# Fitting a nanobody to a mixed surface on a DUF488 protein

How can one binder cover hydrophobic side chains without burying nearby polar groups unpaired? This is the problem posed by our target, a DUF488 family protein from a Dehalococcoidia bacterium. Its site combines a largely nonpolar helical surface with exposed backbone, a polar strand and several charges.

Target sequence: MTEQSEVHIETGSVYHPPDEPFPRLLVMRRWPRGVAKGAVDQWERDLGPSDELRKAYLAGEVDWPAFASRYRAEMAERLSLVAWAAGMARTTGVTLLCGSHPESECHRSILADLIREYLTAEG

Starting binder, a nanobody (VHH) of 114 residues: QVQLVESGGGLVQAGGSLRLSCAASGSTVKDYANGWYRQAPGKQRELVAAIPSNDITVYADSVKGRFTLSRDNAKNTVYLQMNSLKPEDTAVYYCNVDDGRSYWGQGTQVTVSS

Computed backbone of the complex, before any changes:
Amino acid sequence: MTEQSEVHIETGSVYHPPDEPFPRLLVMRRWPRGVAKGAVDQWERDLGPSDELRKAYLAGEVDWPAFASRYRAEMAERLSLVAWAAGMARTTGVTLLCGSHPESECHRSILADLIREYLTAEG
Amino acid sequence: QVQLVESGGGLVQAGGSLRLSCAASGSTVKDYANGWYRQAPGKQRELVAAIPSNDITVYADSVKGRFTLSRDNAKNTVYLQMNSLKPEDTAVYYCNVDDGRSYWGQGTQVTVSS
Repeated sequence: MTEQSEVHIETGSVYHPPDEPFPRLLVMRRWPRGVAKGAVDQWERDLGPSDELRKAYLAGEVDWPAFASRYRAEMAERLSLVAWAAGMARTTGVTLLCGSHPESECHRSILADLIREYLTAEG
Repeated sequence: QVQLVESGGGLVQAGGSLRLSCAASGSTVKDYANGWYRQAPGKQRELVAAIPSNDITVYADSVKGRFTLSRDNAKNTVYLQMNSLKPEDTAVYYCNVDDGRSYWGQGTQVTVSS
């Protein structure tokens, strides 16, 4: 295996961020309640799930596997934005922040996987 | 409806420069992520440069330091300045804007002779 650029991706809650994070990228469509502007370095609304998908999940109309599949479909229509986030992960690193949901029930983990997949396909 | 029109491609000798333009209508380039991509014959399309809704641009390693993405928000146009061109840069170059969905231009051919 040839040596490749190191990739740094973290995930966390914007309310309980990791210690010493990489540049903090808020990936929610709406600004979270009670969060100061200085808590994030960049805000990219279009990396969050659509309001329609979020509401369908909260209403129990879709389960987590269906949410994950639909979120991936939404991000396929955000090619340049996902490609940009992958470039950040490869250069400065990136810390993906969203709400207080556990990792197994938050899109930040799906997005981290999408970024890794993008870098693998590029590579 | 969103339309993207690339221009500025052509034949250039190695070491030369070109500036590609992508004029957008039906979308606002300052508000959405956009990028430049290229596809050489028989190869997959690859990212050249991407910029999000803010102004921090990322570049492919193969073009870093030689290519510069910029936007002219008054003209609603994205540019790719390509310097120190190499035969390996030969490809069709496409621009893209992510405005609700991904929109693509028709592409412009860049050919770099040795």

Numbering is sequential along each chain, not by an antibody scheme. Nothing here is measured in a laboratory: every structure and every effect is a computed prediction.

Initially, the binder's CDR2 lies over target Trp84 and reaches the strand carrying target Gln42 and Glu44. CDR3 meets the target from Glu77 to Leu81, while CDR1 and the framework cover the neighbouring helical surface. Each variant is built on the best design so far, the current lead, and compared with it.

## The CDR2 and CDR3 sides of the interface

We begin with I56V. Binder Ile56 hydrogen-bonds through its backbone to target Trp84. The binder bearing I56V is predicted to stick to the target better than the starting design. Val56 keeps that bond and rests against target Met88, while binder Ser53 gains a backbone hydrogen bond to target Glu44. Slightly less bulk may let the loop settle. This variant becomes the current lead.

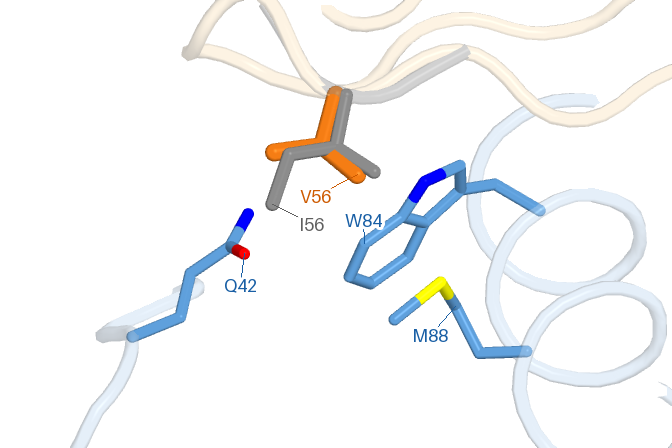
I56V beside target Gln42, Trp84 and Met88, with the old side chain gray, the new one orange and target residues blue. These views use one predicted model apiece and draw its polar contacts as dashes; the discussion ignores those that don't recur across predictions.

The next variant combines P52M and D98G. Binder Pro52 lies against target Trp84; binder Asp98 touches target Arg78 and Ser80 and hydrogen-bonds to the backbone of target Leu79, Ser80 and Leu81. The result is a large loss of predicted affinity, with no reliable placement of the binder. Glycine removes a carboxylate well suited to backbone NH groups, and methionine may crowd the tryptophan, but their effects cannot be separated.

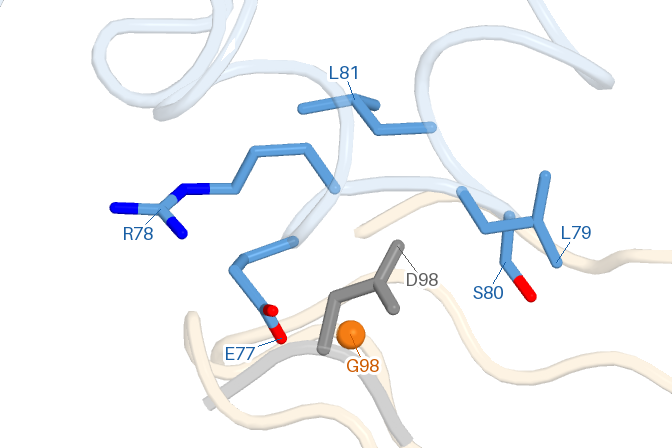
D98G, superimposed on the earlier design's pose, near target Glu77 through Leu81.

Now take P52W with S102Y. Besides Pro52 on target Trp84, this replaces binder Ser102, which hydrogen-bonds to target Glu77 and the backbone of target Leu79. Carrying both, the binder is expected to bind far worse than the current lead. Its position becomes uncertain. Either aromatic ring could be too large for a space previously filled by a small residue.

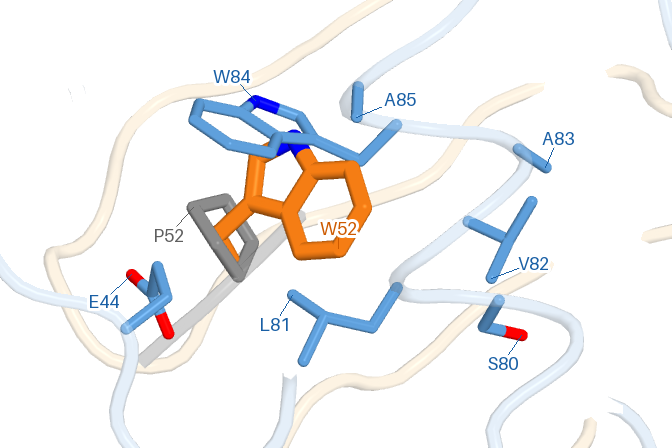
P52W, overlaid on the earlier pose, near target Glu44, Leu81 and Trp84.

## CDR2 between the strand and target Trp84

N54Y replaces a binder asparagine that hydrogen-bonds to target Gln42. In this variant, predicted recognition of the target is far poorer. Tyr54 still touches Gln42, but the hydrogen bond is gone. The strand probably needs a compact polar partner here, and tyrosine holds its hydroxyl far from the backbone.

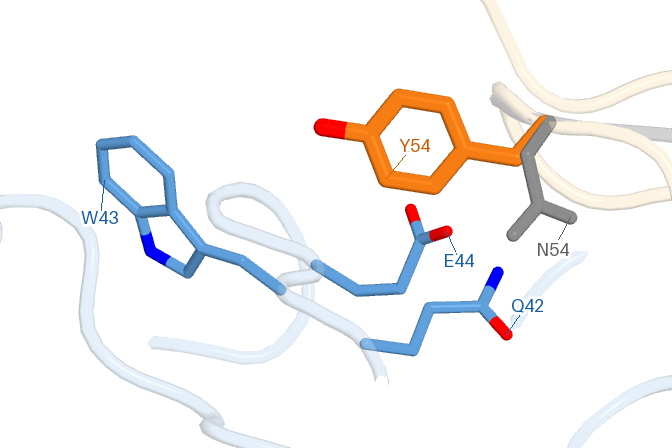
N54Y beside target Gln42, Trp43 and Glu44.

V58L lengthens a binder side chain that sits against target Trp84, Gly87 and Met88. This variant underperforms the current lead in modelled binding. Leu58 retains Trp84 and Gly87, but both it and binder Val56 lose Met88, and a salt bridge from binder Asp61 to target Arg90 disappears. The longer side chain may push this edge of the binder away from the helix.

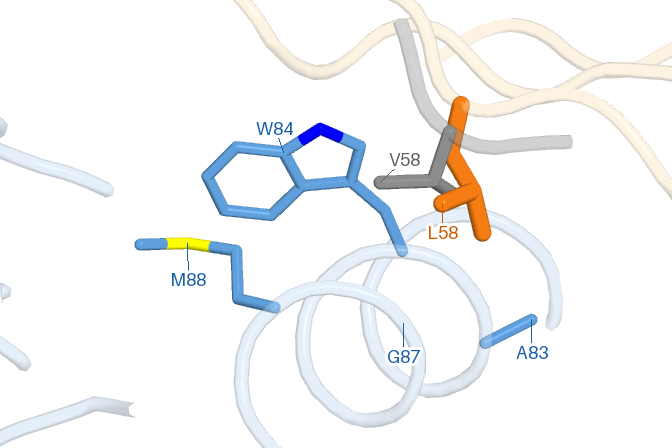
V58L against target Ala83, Trp84, Gly87 and Met88.

P52G removes the binder's proline ring from target Trp84. The resulting binder is predicted to stick less well than the current lead. Gly52 only grazes target Glu44 and Trp84. Some nonpolar side chain seems useful against the indole, and glycine may also loosen the loop.

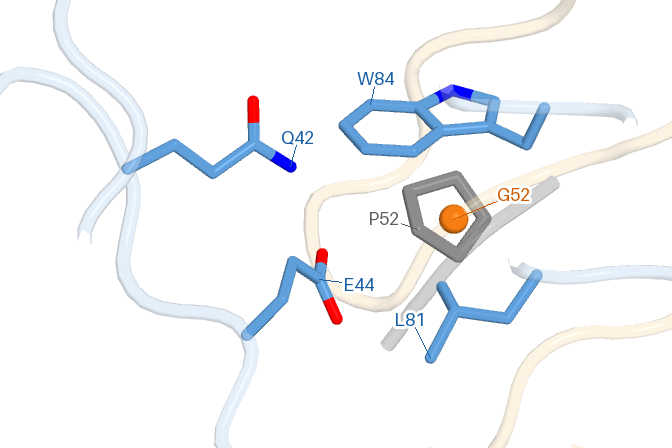
P52G near target Gln42, Glu44, Leu81 and Trp84.

Consider A33V together with V58W. Binder Ala33 contacts target Ser80 and Leu81, and binder Val58 covers target Trp84, Gly87 and Met88. Predicted affinity falls sharply, and no dependable complex emerges. Since leucine already seems too long at position 58, tryptophan is a plausible cause, although Val33 could also crowd the helix.

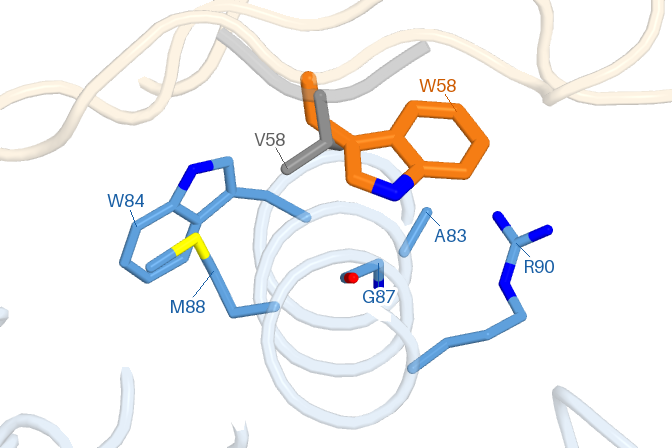
V58W, placed on the earlier pose, beside target Trp84, Gly87, Met88 and Arg90.

The next pair is I51F and S53T. Binder Ile51 only brushes target Trp84, while binder Ser53 hydrogen-bonds to target Glu44 through both backbone and side chain. With these substitutions, the binder is computed to bind far worse than the current lead. Neither new residue can be placed with confidence. Threonine retains a hydroxyl but adds a branch, and phenylalanine might distort the loop; which matters is unresolved.

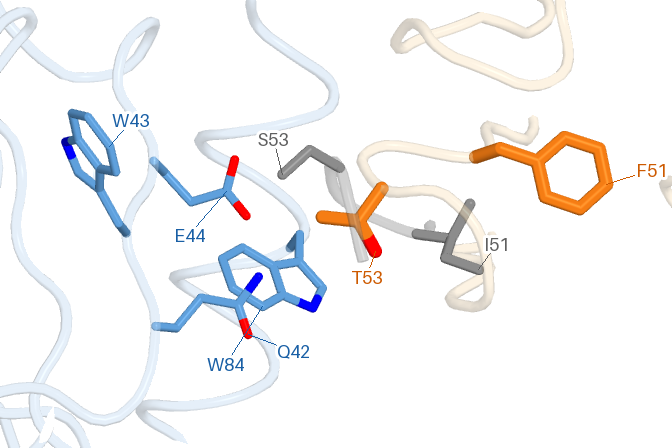
I51F and S53T with target Gln42, Trp43, Glu44 and Trp84.

N54L returns to the binder asparagine bonded to target Gln42. Modelled recognition of the target is much poorer, and the binder has no well-defined position. Leucine resembles asparagine in size but cannot hydrogen-bond through its side chain, which supports the inference that this position needs polarity.

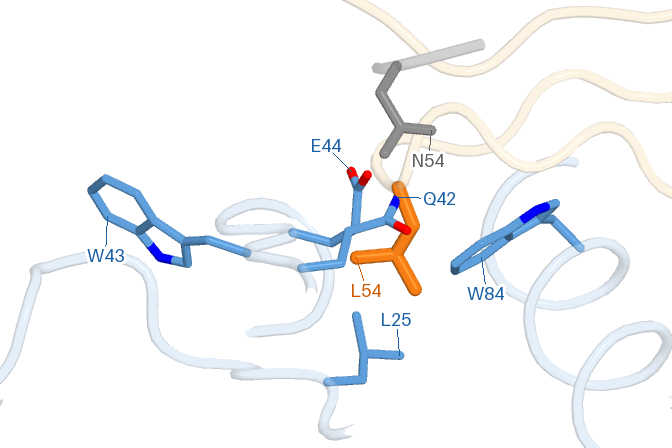
N54L, superimposed on the earlier pose, near target Gln42, Glu44 and Trp84.

S53M replaces the binder serine whose hydroxyl and backbone both engage target Glu44. This variant falls far short of the current lead in predicted binding. No trustworthy arrangement is available to inspect. A nonpolar side chain may be a poor neighbour for the charged run of target Glu44, Arg45 and Asp46.

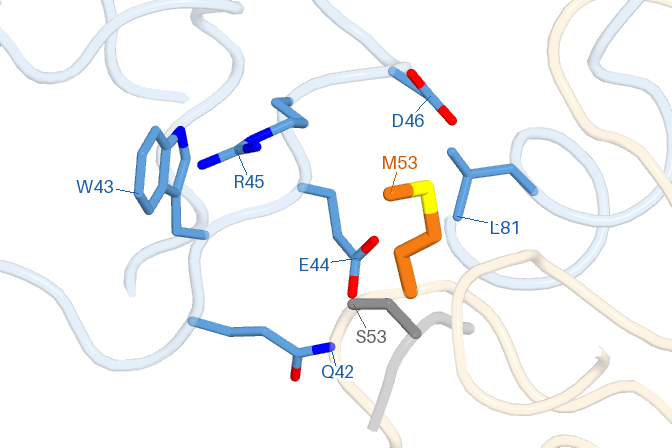
S53M, overlaid on the earlier pose, beside target Glu44, Arg45 and Asp46.

## The tryptophan patch and the backbone near target Ser80

A50P and P52N change two binder residues that both lie against target Trp84. The binder bearing them is predicted to stick far less well than the current lead. Both still touch Trp84, as binder Val56 now does, and Asn52 hydrogen-bonds to target Gln42 and Glu44. However, binder Tyr37 loses its hydrogen bond to target Ser80, and binder Val56 and Val58 lose target Met88. New polar contacts apparently cannot repay a disturbed fit along the helix, though neither substitution is isolated.

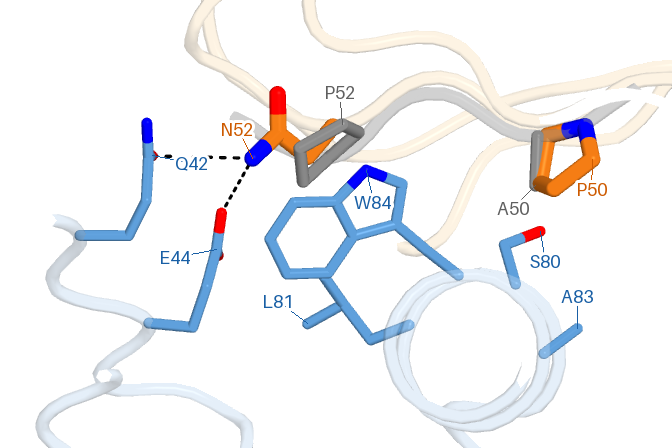
A50P and P52N near target Gln42, Glu44, Ser80 and Trp84.

D98E adds a methylene to the binder aspartate that hydrogen-bonds to the backbone of target Leu79, Ser80 and Leu81. The outcome is a steep drop in predicted affinity, without a credible bound arrangement. The charge is unchanged, so geometry is the likely explanation. Backbone groups have little freedom to move, and a longer side chain may overshoot them.

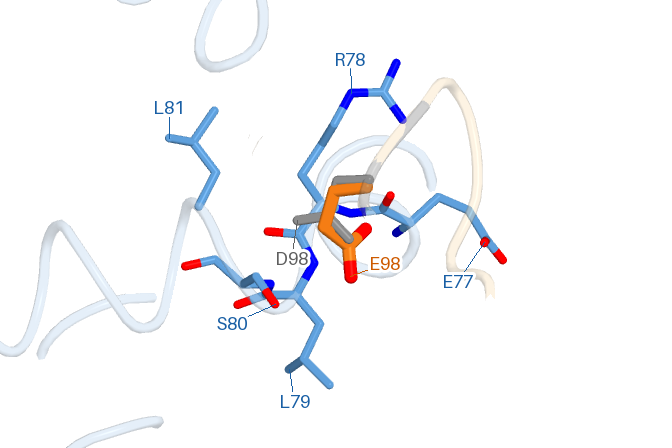
D98E, placed on the earlier pose, beside target Glu77 through Leu81.

P52N is next paired with V56Y. Binder Pro52 touches target Trp84, and binder Val56 contacts target Met88 and bonds through its backbone to Trp84. Carrying this pair, the binder is expected to bind worse than the current lead. Asn52 again bonds to target Gln42 and Glu44, and Tyr56 keeps the backbone bond while leaning on Gln42 and Trp84 instead of Met88.

Contacts also shift elsewhere. Binder Arg101 gains a salt bridge to target Glu77, binder Leu47 bonds to target Glu122, and binder Tyr37 moves from target Leu79 to Ala83. Meanwhile, binder Asn54 loses target Gln42 and binder Asp61 loses target Arg90. This suggests a less favourable seating of the whole binder, which we cannot assign to either substitution.

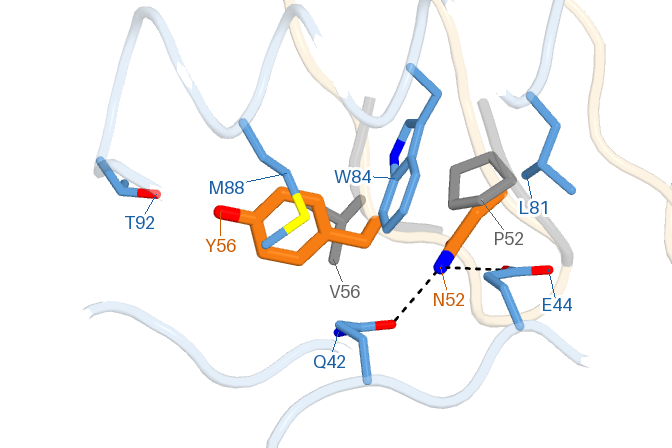
P52N and V56Y near target Gln42, Glu44, Trp84 and Met88.

## The CDR loops across the strand and helices

N54S shortens the binder side chain that hydrogen-bonds to target Gln42. In this variant, predicted recognition is better. Ser54 keeps the bond to Gln42 and also engages target Glu44 through side chain and backbone. Binder Pro52 gains contact with Glu44, binder Val56 with Gln42, and binder Asp98 with target Leu79. A smaller polar residue probably lets CDR2 approach the strand more closely. The current lead now carries I56V and N54S.

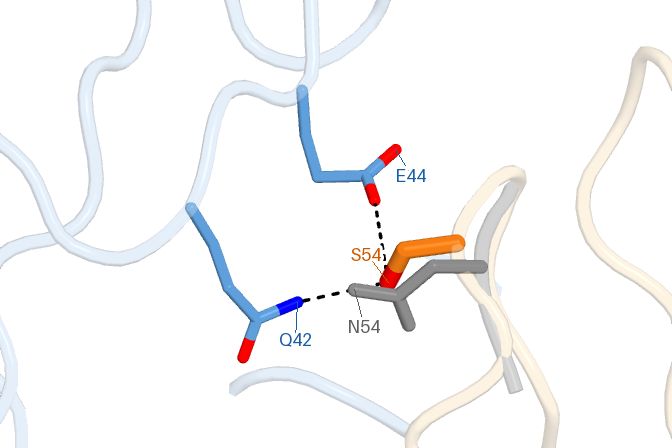
N54S beside target Gln42 and Glu44.

P52A replaces the binder proline, which now touches target Glu44 as well as Trp84. This variant roughly matches the current lead in modelled binding. Ala52 preserves both contacts. Taken with the glycine result, this suggests that a small nonpolar side chain suffices and the ring is dispensable. The lead keeps Pro52.

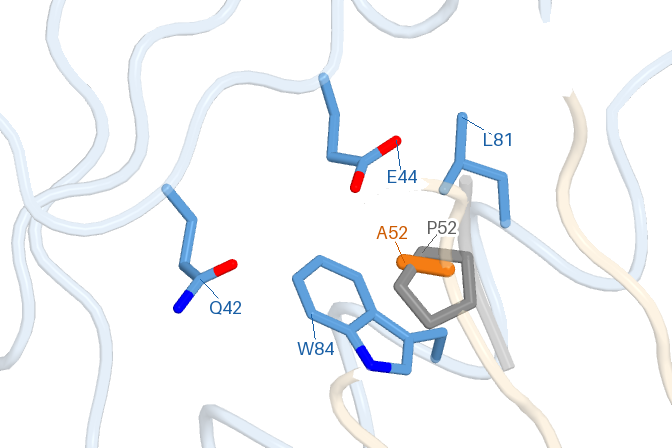
P52A near target Gln42, Glu44, Leu81 and Trp84.

G35T and Y59F alter binder residues in only marginal contact with target Ser80 and Arg90, respectively. The binder bearing them is predicted to stick far worse than the current lead, and its placement is unreliable. Such light contacts do not explain the loss. Threonine may not fit where glycine stood, but removal of the tyrosine hydroxyl could also contribute.

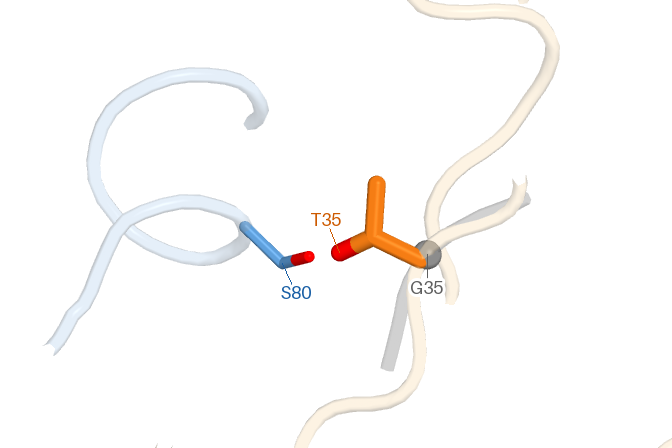
G35T, superimposed on the earlier pose, beside target Ser80.

V56S puts a polar residue where binder Val56 touches target Gln42 and Met88 and makes its backbone bond to target Trp84. Predicted affinity is about level with the current lead. Ser56 keeps that bond and touches Trp84, giving up Gln42 and Met88. Compactness and backbone position therefore seem more important here than hydrophobicity. Val56 stays in the lead.

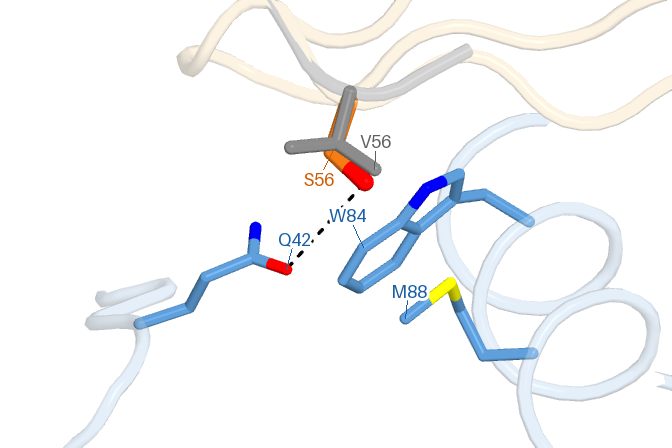
V56S near target Gln42, Trp84 and Met88.

Now combine S53R and S102N. Binder Ser53 hydrogen-bonds to target Glu44, and binder Ser102 to target Glu77 and the backbone of target Leu79. Carrying both, the binder is predicted to bind better than the current lead, and both are kept. Arg53 retains only the backbone bond to Glu44 and lies near the like charge of target Arg45, so its contacts show no obvious benefit. Asn102 stays bonded to Glu77 and the Leu79 backbone and also reaches the backbone of target Ala76. Binder Asp98 gains a backbone bond to target Arg78 while losing its packing against Leu79. The amide's added reach may help, but neither substitution can be credited alone.

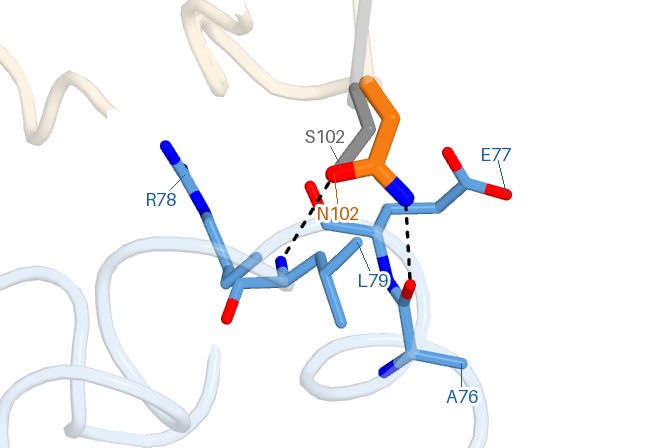
S102N beside target Ala76, Glu77, Arg78 and Leu79.

## The whole interface

The best design overall carries S53R, S54 from N54S, V56 from I56V, and N102 from S102N. It is predicted to bind far better than the starting nanobody, with a confidently modelled interface.

Final sequence: QVQLVESGGGLVQAGGSLRLSCAASGSTVKDYANGWYRQAPGKQRELVAAIPRSDVTVYADSVKGRFTLSRDNAKNTVYLQMNSLKPEDTAVYYCNVDDGRNYWGQGTQVTVSS

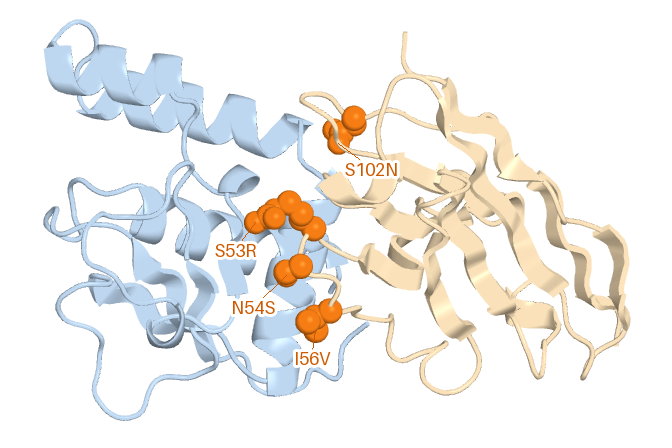
The whole final complex, with the target pale blue, the binder pale orange and side chains that differ from the start as orange spheres.

Around target Trp84, the predictions favour compact side chains: proline or alanine at binder position 52, valine or serine at 56, and valine at 58. Binder Ala50 completes this patch. Binder Ala33, Tyr37, Leu47 and Trp104 cover target Leu79, Ser80, Leu81 and Ala83, and binder Asp61 pairs with target Arg90, although none of these is varied on its own.

Along the strand at target Gln42 and Glu44, they favour a small hydrogen-bonding residue at binder position 54, with serine the best tried. Position 53 accommodates serine or, alongside Asn102, arginine, so polarity seems to matter more there than size. For the backbone from target Ala76 to Leu81, they favour aspartate at binder position 98 and a short polar residue at 102.

The predictions argue against glycine at binder position 52, methionine at 53, leucine or tyrosine at 54, added length at 58 and even the conservative glutamate at 98. This target appears to want small, closely fitted side chains on its hydrophobic patch and precisely placed polar groups on either side.